# Minibinder design against an AMP-binding protein

A tryptophan on a target helix was the most distinctive residue of the site, with the first and third helices of a 65-residue minibinder lying against it. The target was an AMP-binding protein from Pseudomonadota, possibly a single domain of it. All structures and changes in binding came from prediction, not measurement.

Target sequence: EALDRAVARHPDKILLDFSGELYTYAQVDSLSTKMANALATLGVKAGETVLTMLDNNIDAVTTWLAINKLCAVSVPINTALKGEFLRHQIADPVTSVVICEAAYLPRITPLAEQLQDVQHILHRGTLETVADCRIRVAPLDEWRGHDATPLANKPQP

Starting binder: SDSAREANRIMSKLVDELIEAVDDDEVKKKIIDRAREIIKDTDNDFIKNLLQFFLNIFKDFFSSS

Here is the predicted structure of the unmutated complex.
Amino acid sequence: EALDRAVARHPDKILLDFSGELYTYAQVDSLSTKMANALATLGVKAGETVLTMLDNNIDAVTTWLAINKLCAVSVPINTALKGEFLRHQIADPVTSVVICEAAYLPRITPLAEQLQDVQHILHRGTLETVADCRIRVAPLDEWRGHDATPLANKPQP
Amino acid sequence: SDSAREANRIMSKLVDELIEAVDDDEVKKKIIDRAREIIKDTDNDFIKNLLQFFLNIFKDFFSSS
């Protein structure tokens, strides 16, 4: 993969600059590998979808790269959606895992009974209370400390 | 869905090209422009959504000093 080759050649070059927050090739690879391992632990398999409802930040990039490392399918949705349009956009790809900003979670949890395929929501940012919800909700930060062991020997799907 | 898989293949190619562009701002601009053309020309909502996400995320390449 392009990232693996680039990390081997210039691990310390800057790949991303989020308004002065600099991330090297090695840092981006490490963060995305940790996220990929976390998603695999949740049962995300090659060919399956992972839905994201994220703003522009480093977690959005590393999450997409993580989904790609698993050979899974990323489905980012418009962060302005709510109500029936939101329900449809989440339900249509038949996804088990949603990754969203904590601010958007209150739009999703009231829809839980209509989102029977969704089993996990990982939220970015602080959430003081979790509403009664069939879906398992956990902070994304819980997964950032996961092992960065490379996925190089995974069988093809 | 097949449409979502196709969109991810297109985005993966664009991202791989950005990763390989390193410090070449002219190549990065061409990649961004090509993403805009694909969005303009497609009637596939998954491609539009995913490439708009790509543009929103990677526009910050222009904010480096």

Each variant carried substitutions in the binder and was compared with the incumbent, the best design up to that point.

## 1. Ile19Val, Ser65Gly

This pair was predicted to be tolerated. Ile19, in binder helix 1, had packed against target Ala2, Leu3 and Tyr25. The shorter valine lost Ala2 but kept the others, along with a backbone hydrogen bond to Tyr25. Binder position 65 made no lasting contact either way. The starting design remained the incumbent.

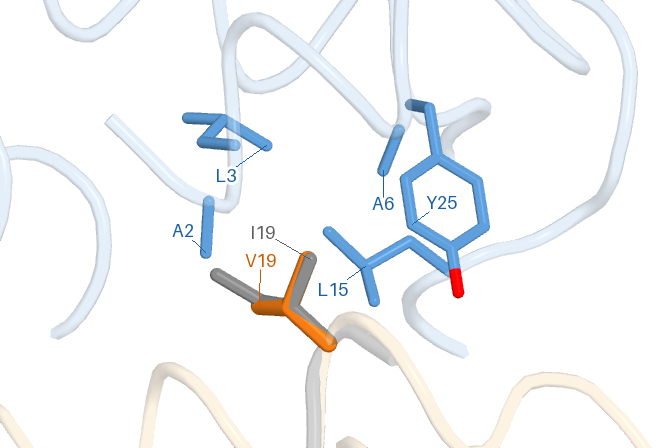
Ile19Val near target Ala2, Leu3 and Tyr25, with the old side chain gray, the new one orange and target residues blue. Only one of the repeated predictions is pictured each time, with dashes for its possible hydrogen bonds; the text follows the consensus of the predictions, so the two can differ.

## 2. Asp16Asn, Phe58Met

These substitutions were predicted to leave binding about unchanged and were not kept. Asn16 rested on target Ala2 as the aspartate had. In helix 3, Met58 lost the phenylalanine's packing on target Leu16 and Val61, perhaps offset by new hydrogen bonds from binder Asp60 to target Asp17 and Asn56.

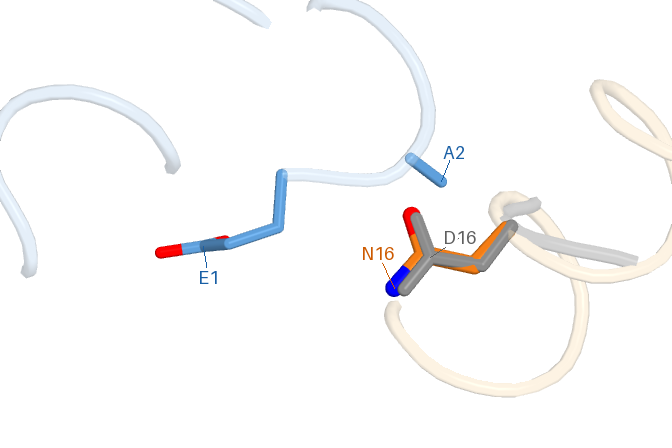
Asp16Asn beside target Glu1 and Ala2.

## 3. Asp16Gln, Ile19Val

The combination was predicted to impair binding. Gln16 still touched target Ala2, and Val19 behaved as in variant 1. That cast suspicion on the glutamine or the pairing, although the contacts offered no clear explanation.

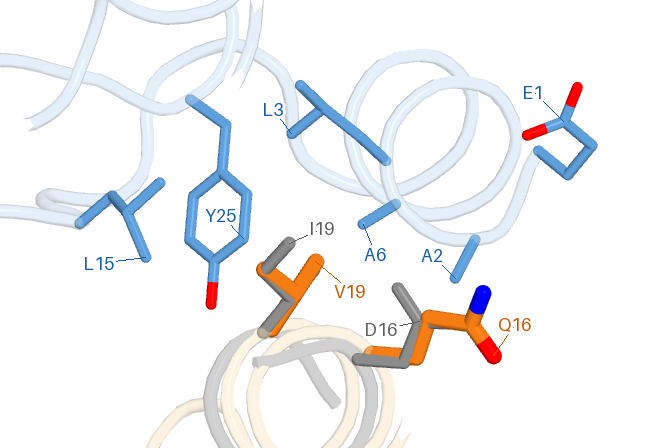
Ile19Val and Asp16Gln near target Ala2, Leu3 and Tyr25.

## 4. Asn56Gln, Ile57Met

Both together were predicted to be tolerated, leaving the incumbent in place. Binder Gln56 lost a backbone hydrogen bond to target Asn56. The longer, flexible Met57 kept the isoleucine's packing on target Asn56 and Val61 and also reached Phe18, so loss and gain may have cancelled.

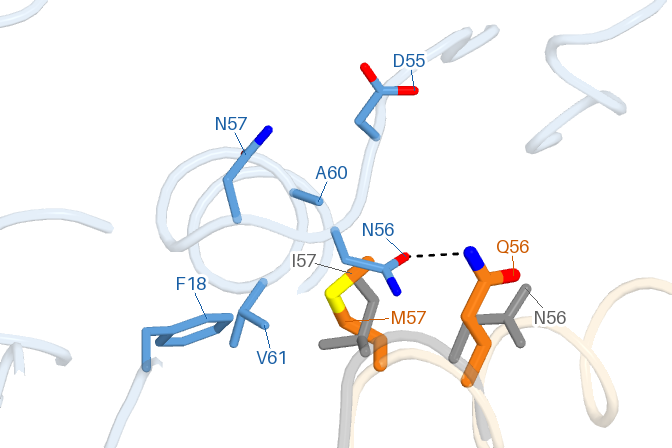
Ile57Met and Asn56Gln near target Phe18, Asn56 and Val61.

## 5. Ile19Tyr, Glu20Asp

This variant was predicted to be damaging. Tyr19 added target Ala6 and Leu15 to the isoleucine's contacts, while Asp20 kept a salt bridge to target Arg9 but lost Arg5 and Ala2. Binder Asn8 and Phe53 also lost some packing, so the bulky ring may have disturbed the fit elsewhere.

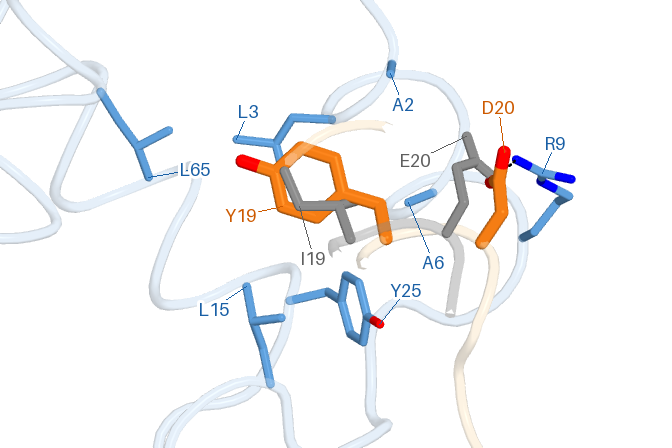
Ile19Tyr and Glu20Asp near target Ala6, Arg9, Leu15 and Tyr25.

## 6. Met11Arg, Phe53Leu, Ile57Thr, Ser63Ala

The set was predicted to impair binding. Binder Phe53 had covered target Ala60, Trp64 and Pro76, whereas leucine reached only Pro76. Arg11 stayed on target Trp64, Thr57 drew back from Asn56 and Val61, and Ala63 only grazed Asp17. Losing an aromatic ring beside the tryptophan was a plausible cause, though it was not tested alone.

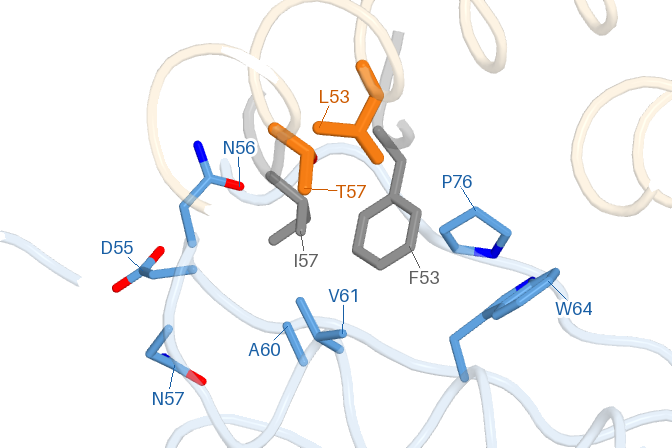
Ile57Thr and Phe53Leu near target Val61, Trp64 and Pro76.

## 7. Val22Ala, Ser64Thr

Little change in binding was predicted, and neither substitution was kept. In the loop after helix 1, Ala22 gave up most of the valine's packing on target His10 and Lys13. Binder Thr64 lost the serine's contact with target Asp17. These peripheral contacts appeared to matter little.

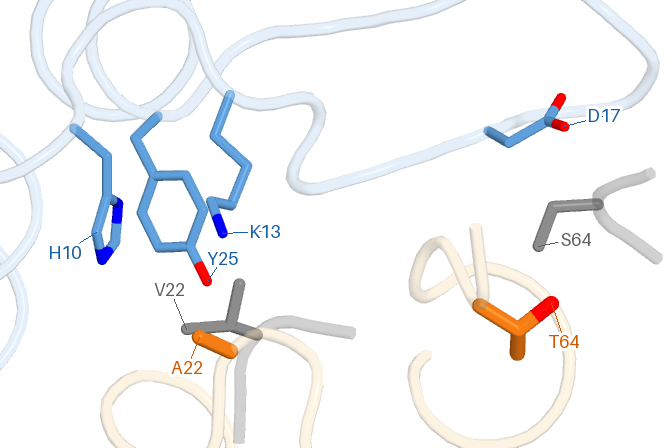
Val22Ala and Ser64Thr near target His10, Lys13 and Asp17.

## 8. Leu50Ala, Phe61Tyr

This pair was predicted to improve binding and became the incumbent. Ala50 retained little of the leucine's contact with target Pro76, and the ring at binder position 61 moved from target Leu16 to Leu15. Elsewhere, binder Ala4 met target Val75, Ser12 hydrogen-bonded to target Asn68, and Phe46 reached target Gln89. The smaller residue may have let the helices settle differently, but neither substitution could be credited alone.

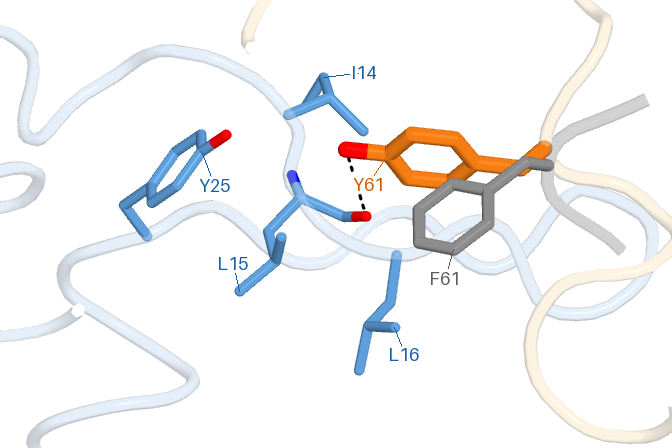
Phe61Tyr near target Leu15, Leu16 and Tyr25.

## 9. Ile19Lys, Asp60Glu

These changes were predicted to be severely damaging. Lys19 lost the isoleucine's hold on target Ala2, Leu3 and Tyr25, and the binder shifted, taking its Met11 and Ser12 off target Trp64. Binder position 60 had no stable contact before or after, so placing a charge in a nonpolar patch was the likelier cause.

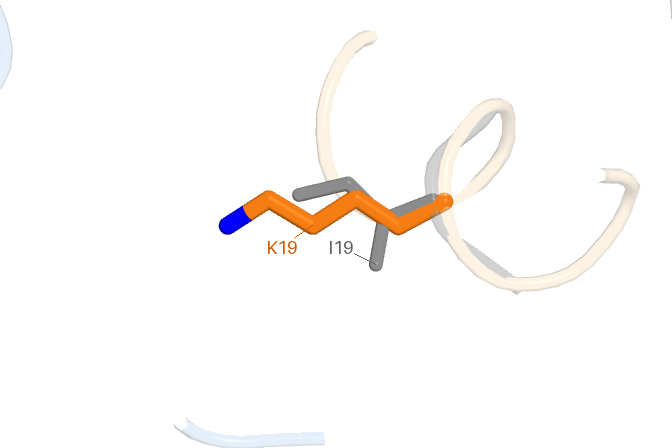
Ile19Lys, with the old binder laid onto the new pose and no target residue close enough to draw.

## 10. Asp16Glu, Ile19Glu, Asp23Glu, Phe46Ser

The group was predicted to impair binding. Glu16 and Glu19 barely reached the target, and Glu23 lost the salt bridge to target Lys13. In helix 3, Ser46 lost the phenylalanine's packing on target Val75, Gln89, Asp92 and Pro93. Stripping nonpolar surface from both helices probably contributed.

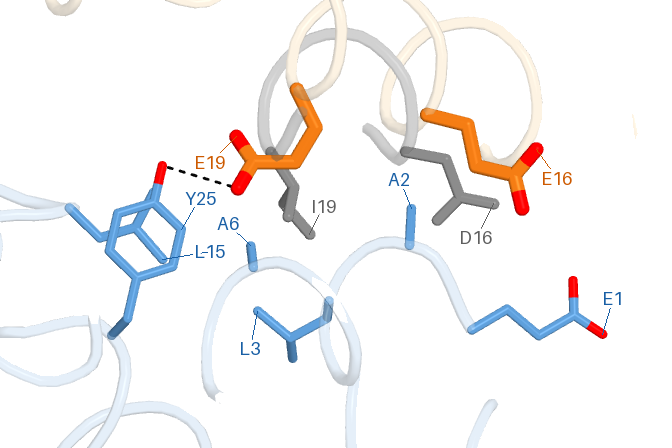
Ile19Glu and Asp16Glu near target Ala2, Ala6 and Tyr25.

## 11. Ser1Val, Arg5Gln

This pair was predicted to be damaging. In the incumbent, binder Ser1 hydrogen-bonded to target Asp92, and binder Arg5 to the backbone of target Gly47. Valine has no hydroxyl and glutamine has less reach than arginine, and those bonds disappeared, although Gln5 stayed on target Val73. The start of helix 1 seemed to benefit from polar tethers.

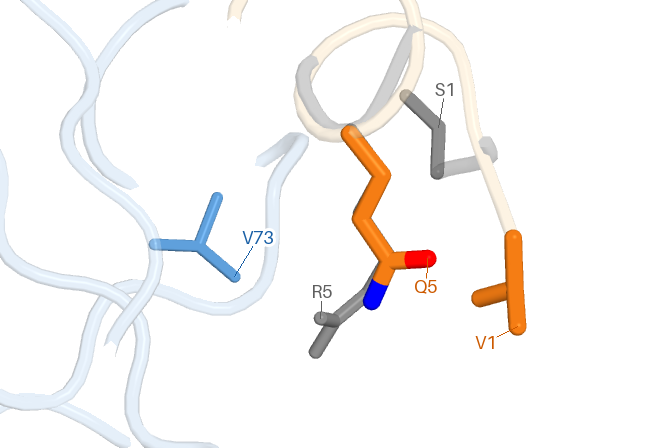
Ser1Val and Arg5Gln with target Val73, the old binder laid onto the new pose.

## 12. Glu20Asp, Ala50Asn, Asn56Gly, Asp60Gly

The set was predicted to be tolerated but did not displace the incumbent. Asp20 kept the salt bridge to target Arg5, which suggested that Tyr19 had been the trouble in variant 5. Asn50 packed on target Pro76, Gly56 made a backbone hydrogen bond to target Asn56, and Gly60 brushed target Asp17.

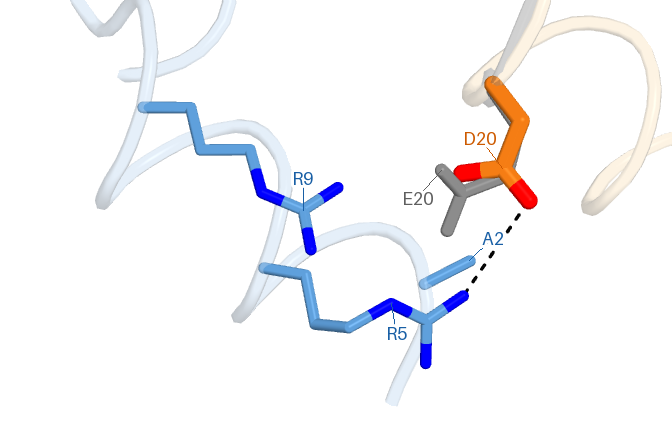
Glu20Asp near target Ala2, Arg5 and Arg9.

## 13. Glu20Ser, Asp23Glu

Binding was predicted to stay about the same, and the incumbent stood. Ser20 gave up the salt bridge to target Arg5, while Glu23 preserved the one to target Lys13. The charge at binder position 20 therefore looked dispensable.

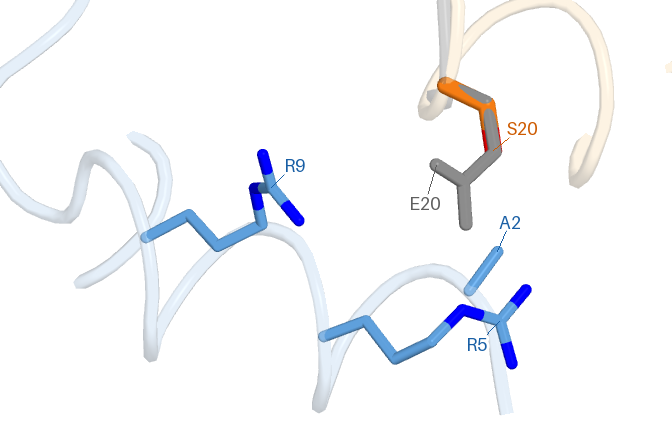
Glu20Ser near target Ala2, Arg5 and Arg9.

## 14. Asn8Met, Phe46Ile

These substitutions were predicted to be tolerated and were not carried forward. Met8 traded the asparagine's hydrogen bond to the target Ser74 backbone for broader packing, including target Trp64, Ile67 and Asn68. Ile46 lost nearly all the phenylalanine's contacts. The gain on helix 1 may have masked the loss on helix 3.

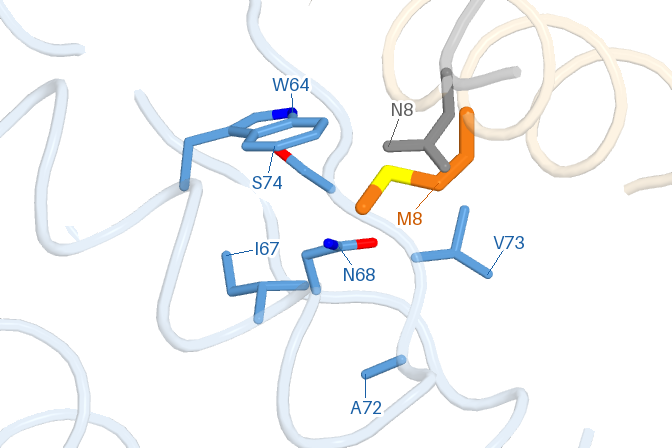
Asn8Met among target Trp64, Ile67, Asn68, Val73 and Ser74.

## 15. Ser1Val, Ala4Val, Asn8Gln, Asn49His

This variant was predicted to impair binding greatly. Val1 again lost target Asp92, while Val4 stayed on target Val75. Gln8 hydrogen-bonded to target Trp64 instead of Ser74, and His49 to the backbone of target Pro76, Ile77 and Asn78 instead of Gln89. Binder Phe46 left target Asp92 and Pro93, so the larger side chains may have pushed this end out of position.

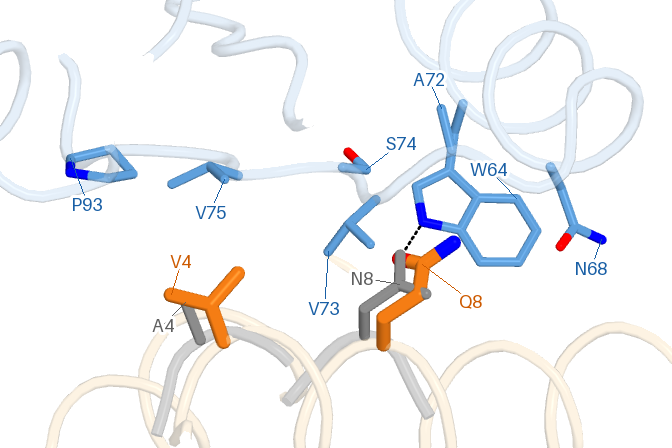
Asn8Gln and Ala4Val near target Trp64, Ser74 and Val75.

## 16. Asp23Gly, Phe46His, Ala50Trp, Asp60Asn

Together these were predicted to be highly damaging. Gly23 lost the salt bridge to target Lys13, His46 lost most of the phenylalanine's packing, and Asn60 only skimmed target Asp17. Trp50 reached target Trp64, Ser74 and Pro76, but binder Ile19 left target Tyr25 and binder Asn49 left target Ile77. The large indole may have acted as a wedge.

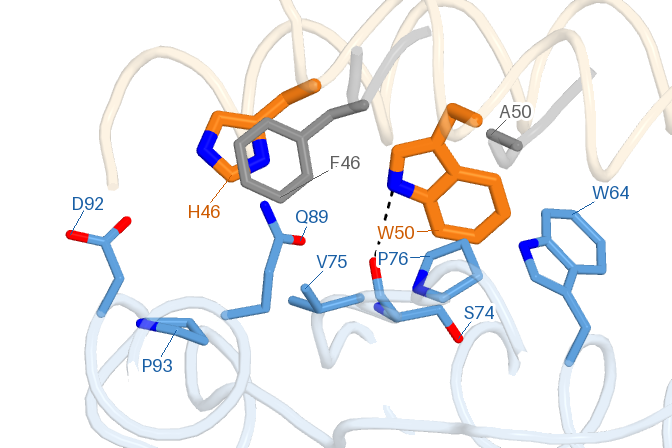
Phe46His and Ala50Trp near target Trp64, Pro76, Gln89 and Asp92.

## 17. Glu20Asp, Phe46Tyr, Asn49Asp, Ile57Ser

This set was predicted to be advantageous and became the incumbent. Tyr46 kept ring packing on target Val75, Gln89 and Pro93, added Ile77, and hydrogen-bonded to Gln89, as its hydroxyl would allow. Asp49 exchanged a bond to target Gln89 for one to the Asn78 backbone. Ser57 replaced packing on target Val61 with a hydrogen bond to target Asn56, and Asp20 retained target Arg5. The new polar contacts probably helped, though their shares could not be separated.

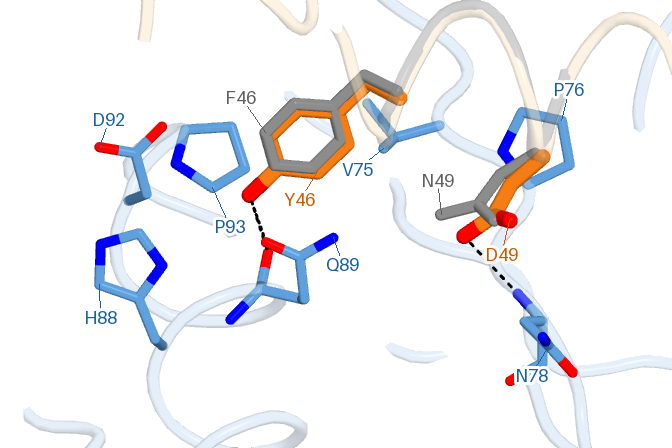
Phe46Tyr and Asn49Asp near target Val75, Asn78, Gln89 and Pro93.

## The resulting design

Variant 17 was the best overall, with a confidently modelled interface and far better predicted binding than the start. It combined Leu50Ala and Phe61Tyr with Glu20Asp, Phe46Tyr, Asn49Asp and Ile57Ser.

Final binder: SDSAREANRIMSKLVDELIDAVDDDEVKKKIIDRAREIIKDTDNDYIKDALQFFLNSFKDYFSSS

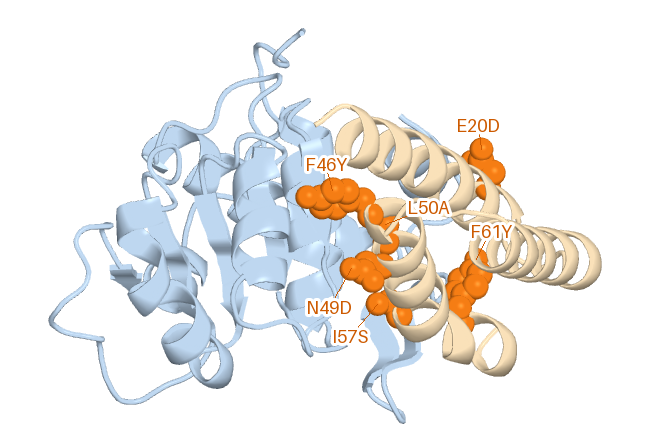
The final complex, with the target pale blue, the binder pale orange and side chains that differ from the start as orange spheres.

## What the target wanted from a binder

The predictions favored nonpolar cover for target Trp64, supplied by binder Met11, Val15 and Phe53, and a branched aliphatic residue at binder position 19 against target Leu3 and Tyr25. The best design also had a small residue at position 50 over target Pro76, and tyrosines at 46 and 61 that both packed and hydrogen-bonded, to target Gln89 and Tyr25 respectively.

Around that core, they favored polar partners: binder Arg5, Asp49 and Asn8 for the target backbone (though methionine was tolerated at 8), Ser57 for target Asn56, and an acid at 23 for target Lys13. Binder positions 20, 22 and 56 were forgiving.

Substitutions to avoid, all judged in combination with others, were a charge or large ring at binder position 19, tryptophan at 50, leucine at 53 and valine at 1. Extra contacts from a bulkier side chain often came with losses elsewhere and did not by themselves improve predicted binding.